The target is a HicA family toxin of a type II toxin-antitoxin system from Haloferacales.

Target sequence: MSGPPRDFSGREIVSVLSSFGYRKDRQRGSHAIMKYTNPDTNEVRTVTVPLHDRVKIGTLQSIAEQCGADDFDAWCRWIDEHR

Starting antibody Fv, numbered sequentially along each chain: VH: QVQLPESGPRLVKPSETLSLTCSVSGESISRSIALWTWIRQHPGKGLEWIGNIAYTGHPKYSPSLKTRLTISIDTSKNQFYLRLNSATAADTAVYYCARLPFELPFGIFIPTHMDVWGQGTTVTVSS VL: DIVMTQSPLSLPVTPGEPASISCRSSQSLVNAYGKNNLDWYLQKPGQSPQLLIYLATTRASGVPDRFSGSGSGTYFTLKISRVEAEDVGVYYCMQSRRLRITFGQGTKVEIK

Predicted complex (target, then binder):
């Protein structure tokens, strides 16, 4: 039995993050640097997203960790439901 | 207590731009984890989602309206706006603003439910 | 976009009797945590919509327990165990599984 889809592009990830209040802070080559500032605590979260057409699974796990996710499958379902 | 009064002209001529303001009181848009939402209701008809906007200025639009539609936000005025170009009689409706909060479990964002609605403002498009 | 279909569209009721409204979605409304992003709203005559039920089954604060929501996935039901005169209005289901929100067509409940 397979889990949630894991075939995401970098642009799909950036789109979902932007929809939920991340800002594109800058782009370094083929990587987007995304920032989220928690409005209650002022904590800043920085997430680096490679803009490949298909992001490798190890990189997806790293992006999810940078987002603060502790459940990679739930993070993948979240990306999938909002892409 | 959060309130979302809508304001703007009640009569718009065909081909002109329909412009509305939602003024948020009781909380700061810049400190809220929510989407700020526009909904309309044609006479005798159901609710139609128009679009929403995050506090960062990132909007989402109804596909049927997106070529004419701009939603924007001014966090310093604690307001968000609706601009619908090239108005026609088909745009006659009651326009509502509403708040759609997120929950923030474990690094993801889950939309919840529209918990606060404005009182609505009627806009008529006619000559 | 997720299409939301309500049935019936018109529901004349006798006070004191039960009422039931169904809502079907074109796609599953189960979110990343396994909960259903399905709300029910009531618009009483001349008023803004008000939240009744969220996450398919949870009553909003102040909503009487004669209102109940059930269902999962693509099929949902709102029930009123004993209709009262104040329950007249138009009932809408709404999905927020996608940020492009969609509503059902509405069900007009009125006293016959």
């Amino acid at each position: 039995m397979s889990g949630p889809p894991r075939d995401f592009s970098g642009r799909e990830i950036v789109s979902v993050l932007s929809s939920f209040g991340y800002r594109k802070d800058r782009q370094r080559g083929s990587h987007a640097i995304m920032k989220y500032t928690n409005p209650d605590t002022n904590e800043v979260r920085t997430v680096t997203v490679p803009l490949h057409d298909r992001v490798k699974i190890g990189t997806l796990q790293s992006i999810a960790e940078q987002c603060g996710a502790d459940d990679f499958d739930a993070w993948c379902r979240w990306i999938d439901e909002h892409r | 207590q959060v309130q979302l009064p809508e304001s703007g002209p009640r009569l718009v001529k065909p081909s002109e731009t329909l412009s509305l303001t939602c003024s948020v009181s009781g909380e700061s848009i810049s400190r809220s984890i929510a989407l700020w939402t526009w909904i309309r209701q044609h006479p005798g008809k159901g609710l139609e989602w128009i679009g929403n906007i995050a506090y960062t200025g990132h909007p989402k639009y109804s596909p049927s309206l997106k070529t004419r539609l701009t939603i924007s936000i001014d966090t310093s005025k604690n307001q968000f706006y609706l601009r619908l170009n090239s108005a026609t009689a088909a745009d006659t409706a009651v326009y509502y603003c509403a708040r759609l909060p997120f929950e923030l479990p474990f690094g993801i964002f889950i939309p919840t439910h529209m918990d606060v609605w404005g009182q609505g403002t009627t806009v008529t498009v006619s000559s | 976009d997720i299409v939301m279909t309500q049935s019936p569209l018109s529901l004349p009721v006798t006070p004191g009797e039960p009422a039931s409204i169904s809502c079907r979605s074109s796609q599953s409304l189960v979110n990343a945590y396994g909960k259903n992003n399905l709300d029910w709203y009531l618009q009483k005559p001349g008023q803004s919509p008000q939240l009744l039920i969220y996450l398919a089954t949870t009553r909003a604060s102040g909503v009487p327990d004669r209102f109940s929501g059930s269902g999962s996935g693509t099929y949902f039901t709102l029930k009123i165990s004993r209709v009262e005169a104040e329950d007249v209005g138009v009932y809408y289901c709404m999905q927020s599984r996608r940020l492009r929100i969609t509503f059902g067509q509405g069900t007009k409940v009125e006293i016959k």

However plausible they look, all structures and binding effects here are computed, not measured.

Does VH F109W reduce predicted affinity for the target? Yes, it does. Phe109, in CDR-H3, nestles among target Phe20, Tyr22, Tyr36 and Trp78, and its backbone hydrogen-bonds to Trp78. With tryptophan there is no reliable model of the complex, perhaps because the larger ring crowds this aromatic cluster. The starting design remains the incumbent, the best so far.

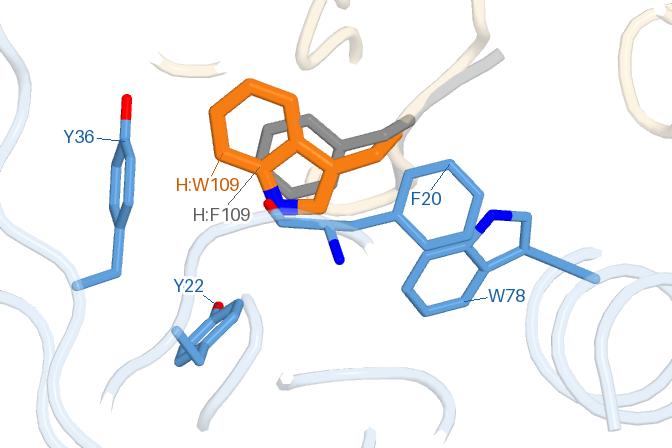
VH F109W beside target Phe20, Tyr22, Tyr36 and Trp78, with the old side chain gray, the new one orange and the target's residues blue. Only one of the repeated predictions is pictured each time, with dashes for its possible hydrogen bonds; the text follows the consensus of the predictions, so the two can differ.

Is the VH S30H variant a stronger binder than the incumbent? No, it is predicted to be equivalent, and is not kept. Serine and histidine alike only graze target Pro39 from CDR-H1.

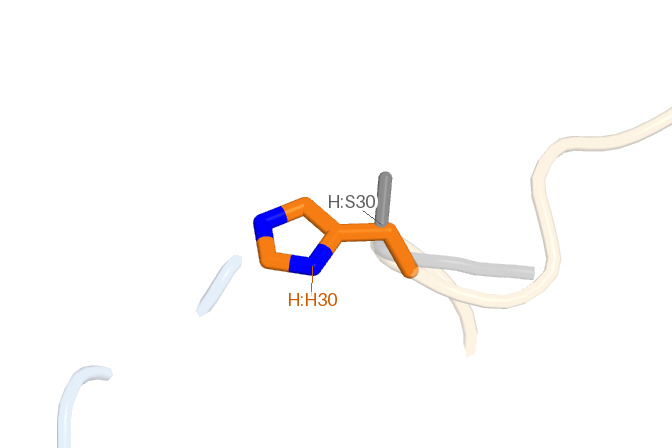
VH S30H, with no target residue near enough to draw.

How would VH F109A change engagement with the target? Modelled engagement stays about the same, so phenylalanine remains. Alanine gives up target Tyr22 and Tyr36 but keeps Phe20, Trp78 and the backbone hydrogen bond. Other contacts shift, with VH Tyr55 gaining a bond to the backbone of target Gly21, which may help compensate.

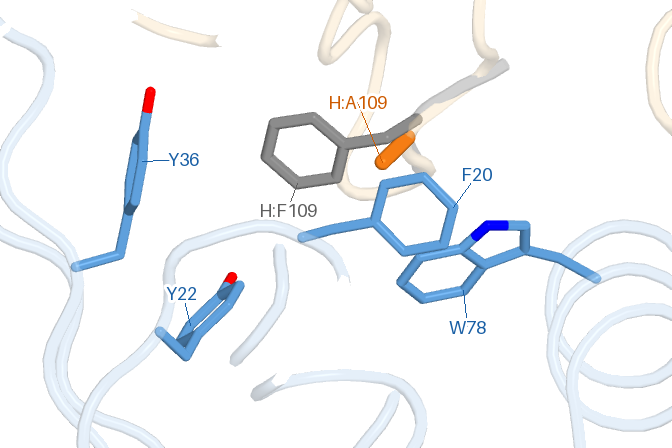
VH F109A beside target Phe20, Tyr22, Tyr36 and Trp78.

VH H58Y with VH F109P: good idea or bad idea? Neither, really: predicted binding holds steady, and the incumbent stays. In CDR-H2, Tyr58 retains contact with target Ser18 and Ser19 and adds a hydrogen bond to Ser15. VH Pro109 holds the same partners as alanine, again suggesting that a smaller residue is tolerated.

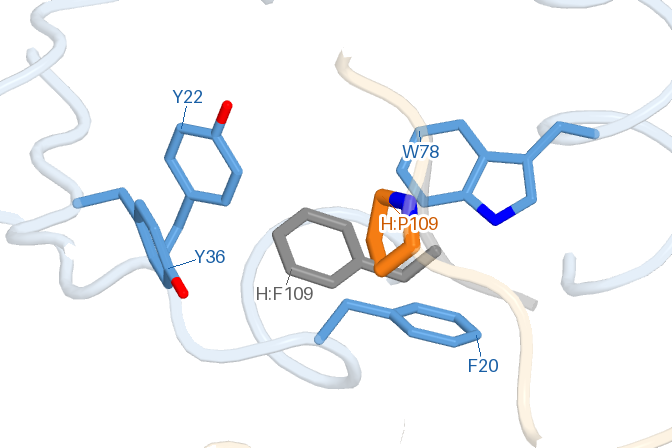
VH F109P beside target Phe20, Tyr22, Tyr36 and Trp78.

Does VL R98N lower affinity? No, the prediction leaves it roughly as is, and arginine stays. Arg98, in CDR-L3, hydrogen-bonds to the backbone of target Glu81, whereas asparagine only brushes Glu81 and His82. That bond seems dispensable, or is offset by new contacts from VH Arg31 and Tyr55.

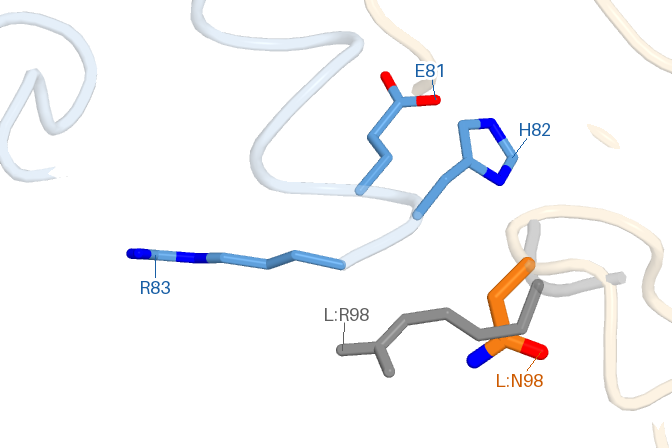
VL R98N near target Glu81, His82 and Arg83.

Does the VH L35I variant bind more strongly than the incumbent? No, it is computed to be equivalent and is set aside. Either isomer at this CDR-H1 position makes only glancing contact with target Ser19.

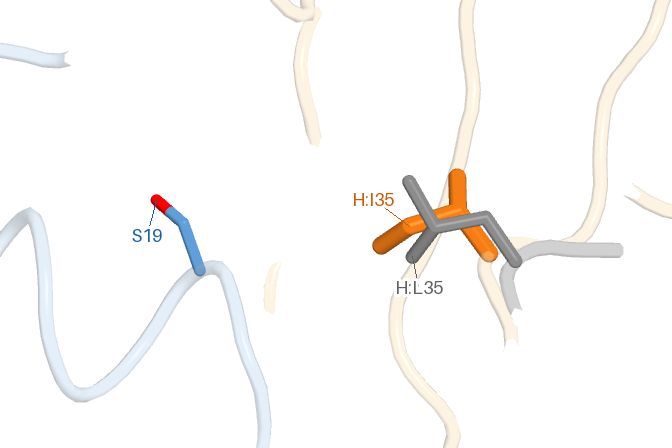
VH L35I near target Ser19.

What do VL R97L and L99P together do to engagement? They strengthen it in the prediction, and this variant becomes the incumbent. In CDR-L3, Leu97 still rests against target Glu81 but lacks arginine's salt bridge, while Pro99 keeps target His82 and lets go of Phe20. VH Thr56 and Lys60 gain hydrogen bonds to the target backbone at Ser18 and His82, respectively. The antibody may be settling into a better fit, though neither mutation can be credited alone.

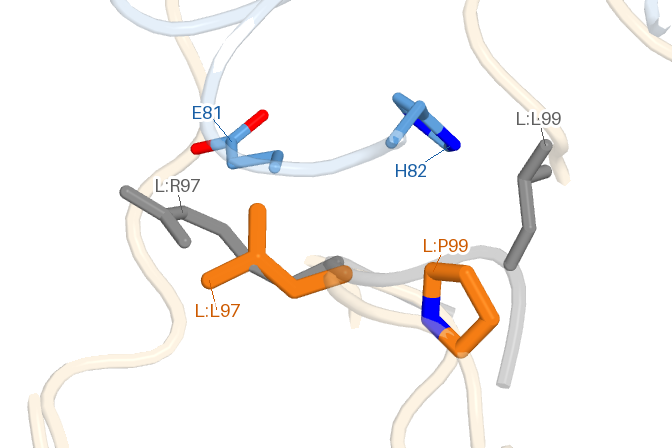
VL R97L and L99P near target Glu81 and His82, with the earlier binder laid onto the variant's pose.

Is VH F102H a good or a bad idea for binding? Bad: predicted binding drops sharply. Phe102, in CDR-H3, lies against target Phe20, and the histidine variant cannot be placed with confidence. A smaller, more polar ring probably suits that hydrophobic neighbor poorly.

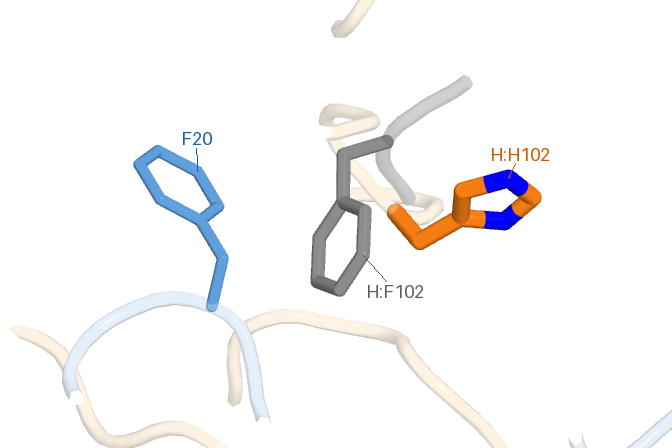
VH F102H beside target Phe20, with the variant laid onto the earlier design's pose.

Do VH G107Q and P111V reduce affinity? Yes, computed affinity falls. In CDR-H3, Gly107 skims several target residues, while glutamine skims only Cys67, Gly68 and Ala69. VH Val111 keeps proline's contact with target Phe20 but loses His82, and VH Phe106 parts from target Asp70. Replacing both a glycine and a proline may disturb the loop's shape.

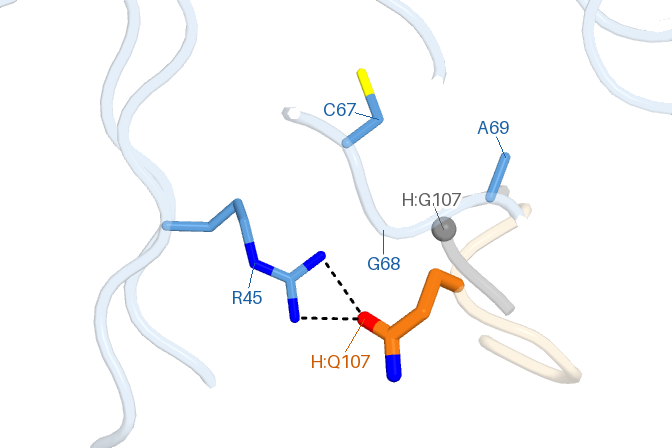
VH G107Q near target Arg45, Cys67, Gly68 and Ala69.

Is the VL R98I variant stronger than the incumbent? No, it is predicted to be far weaker. Arg98 now leans on target Glu81, and isoleucine yields no trustworthy pose. Since asparagine was tolerated in the starting design, this position may prefer polarity to a branched hydrocarbon.

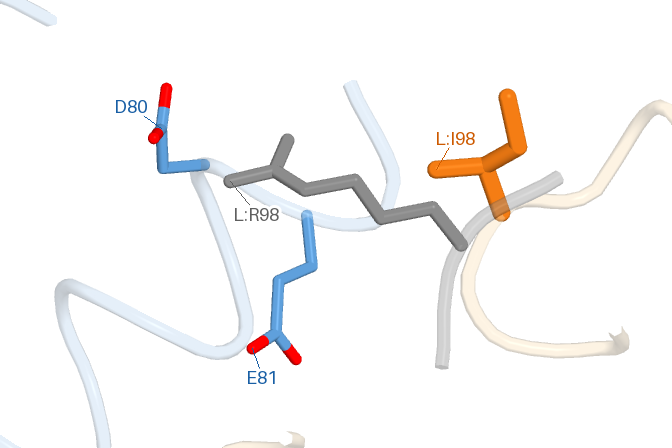
VL R98I near target Asp80 and Glu81.

How would VH F106Y with G107S alter engagement? The pair is expected to weaken it. VH Phe106 sits against target Asp70, with VH Gly107 close to the same target loop. The variant's placement is too uncertain for contacts to explain the loss.

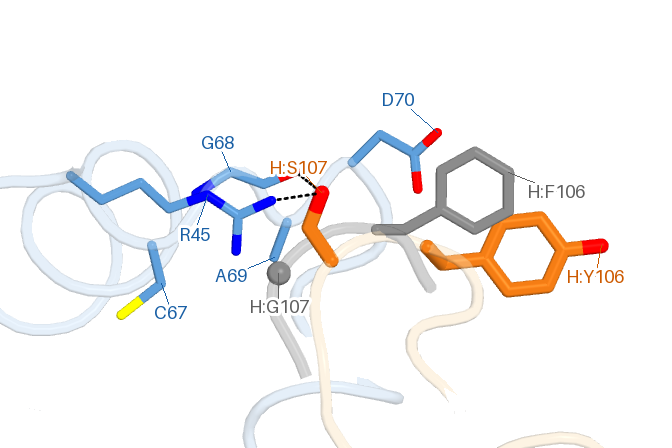
VH F106Y and G107S near target Arg45, Cys67, Gly68, Ala69 and Asp70.

VH I33G plus F106K: good idea or bad? Good: predicted affinity rises, and both are carried forward. VH Lys106 keeps the contact with target Asp70 and adds a salt bridge, which phenylalanine cannot offer. In CDR-H1, Gly33 largely releases target Pro39, while VH Arg31 pairs with target Asp40 and VH Ser32 reaches target Tyr36 and the backbone of Thr37. Charge matching, a more flexible loop or both could be responsible.

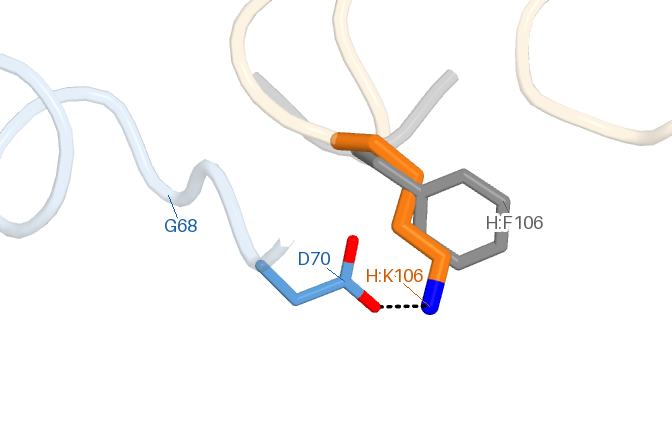
VH F106K near target Gly68 and Asp70.

Does VH F102Y cost the binder affinity? No, it raises the computed affinity and joins the incumbent. Tyrosine preserves the packing against target Phe20 and adds a hydrogen bond to that residue's backbone, although VH Arg31 loses its salt bridge. Unlike histidine, tyrosine supplies a polar group while keeping the six-membered ring, a likely reason for the difference.

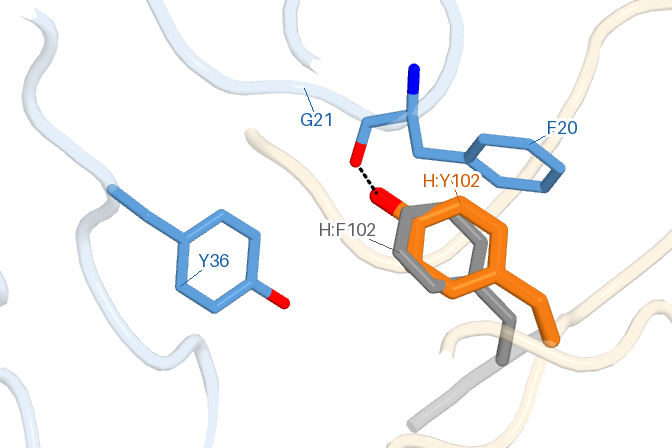
VH F102Y beside target Phe20, Gly21 and Tyr36.

Does VH S32V make a stronger binder than the incumbent? No, a much weaker one, by prediction. Ser32 touches target Tyr36 and hydrogen-bonds to the backbone of Thr37, whereas valine holds no lasting contact. Lost contacts need not be the cause, since valine's branched bulk may itself fit this loop badly.

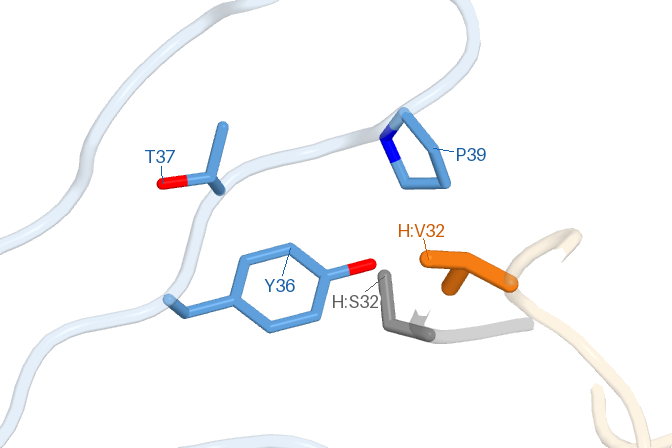
VH S32V near target Tyr36, Thr37 and Pro39.

How does engagement respond to VH L35M with F109W? It weakens greatly in the model. VH Met35 contacts target Phe20, as leucine does in the incumbent. VH Trp109 keeps target Phe20 and Trp78 but loses Tyr22 and Tyr36. Alanine shed those same contacts without penalty, so excess bulk is the likelier problem, though methionine may contribute.

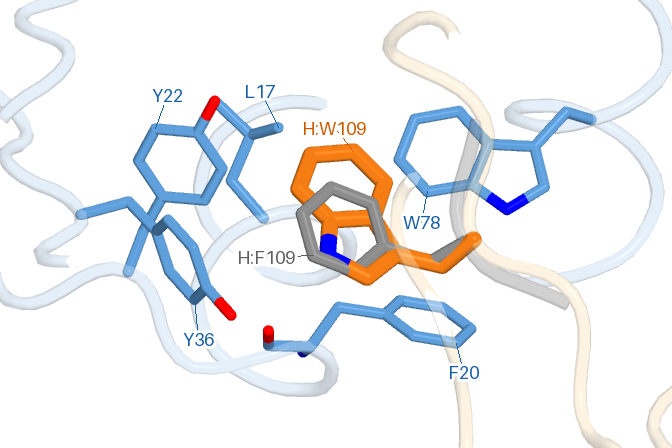
VH F109W beside target Leu17, Phe20, Tyr22, Tyr36 and Trp78.

Is pairing VH L104F with H113G a good idea or a bad one? A good one: expected affinity rises, and both are kept. In CDR-H3, Phe104 extends leucine's contact with target Tyr36 to Asn38, plausibly because a ring covers more surface. VH position 113 has no stable target contact before or after, but an indirect effect remains possible.

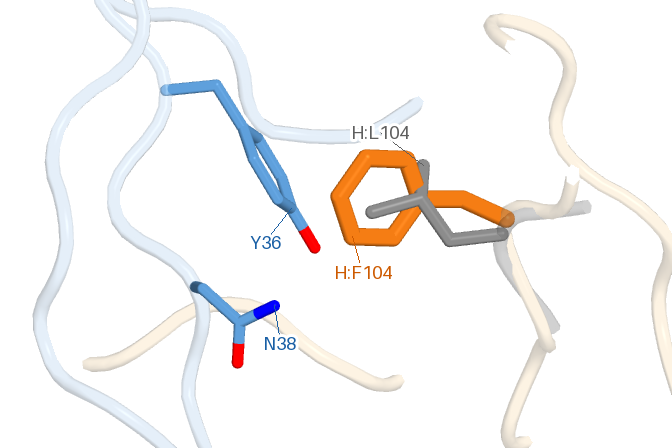
VH L104F beside target Tyr36 and Asn38.

Does VH S32G reduce affinity? No, predicted affinity increases, giving a new incumbent. Glycine surrenders serine's hydrogen bonds to target Tyr36 and Thr37 and only brushes Pro39. Among other shifts, VH Arg31 regains its salt bridge to target Asp40, and VH Ala54 meets target Ser19 and Phe20. Taken with valine's result, this suggests that small size or flexibility matters more here than direct bonds.

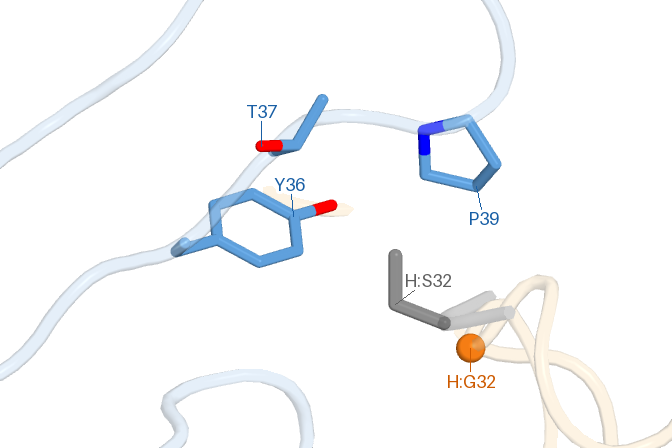
VH S32G near target Tyr36, Thr37 and Pro39.

Is the variant with VH K60S and VL P99Y stronger than the incumbent? No, it is modelled as weaker, and is dropped. VL Tyr99 makes firmer contact than proline, resting on target His82 and bonding backbone to backbone with Glu81. VH Ser60, however, loses lysine's hydrogen bond to the target His82 backbone, and VH Ala54 leaves target Ser19. These losses may outweigh the gains.

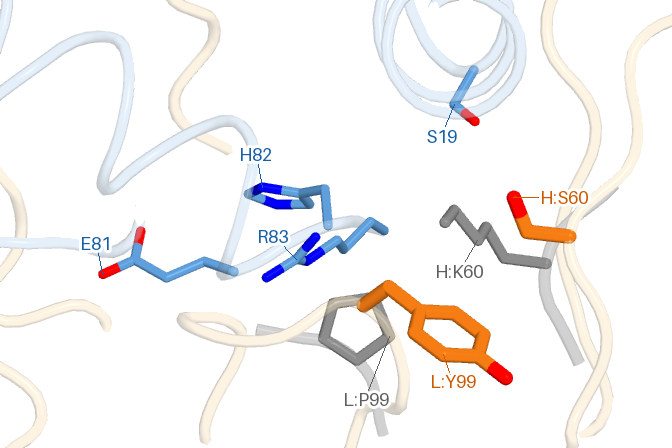
VL P99Y and VH K60S near target Ser19, Glu81, His82 and Arg83.

The best design overall carries VH S32G, I33G, F102Y, L104F, F106K and H113G with VL R97L and L99P. Its interface is confidently modelled, and it is predicted to bind far better than the starting antibody.

Final sequence: VH: QVQLPESGPRLVKPSETLSLTCSVSGESISRGGALWTWIRQHPGKGLEWIGNIAYTGHPKYSPSLKTRLTISIDTSKNQFYLRLNSATAADTAVYYCARLPYEFPKGIFIPTGMDVWGQGTTVTVSS VL: DIVMTQSPLSLPVTPGEPASISCRSSQSLVNAYGKNNLDWYLQKPGQSPQLLIYLATTRASGVPDRFSGSGSGTYFTLKISRVEAEDVGVYYCMQSLRPRITFGQGTKVEIK

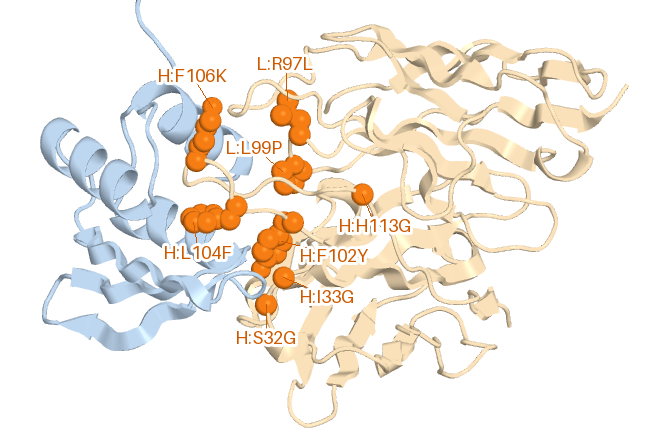
The whole final complex, with the target pale blue, the binder pale orange and side chains that differ from the start as orange spheres.

What does this target want from a binder? The predictions favor a hydrophobic CDR-H3 against its aromatic surface of Phe20, Tyr22, Tyr36, Trp75 and Trp78. VH Tyr102 provides a ring and a hydrogen bond to the target backbone, while VH Phe104, Ile108 and Phe109 supply further packing, though position 109 also tolerates small residues.

Around that core they favor polar partners: VH Arg31 for target Asp40, VH Tyr55, Thr56 and His58 for target Gly21, Ser18 and Ser15, and VH Lys60 for the backbone of target His82. CDR-L1 backbone groups bond to target Arg77, and VL Leu97 and Arg98 lie against target Glu81. Glycine is preferred at VH 32. VH Gly33, Phe104, Lys106 and Gly113, like VL Leu97 and Pro99, are supported only as members of pairs, and the Lys106 salt bridge is not among the final contacts.

The predictions argue against tryptophan at VH 109, histidine at VH 102, and branched hydrophobic residues at VH 32 or VL 98. More tentatively, because the evidence comes from paired mutations, they favor leaving VH Lys60, Gly107 and Pro111 alone.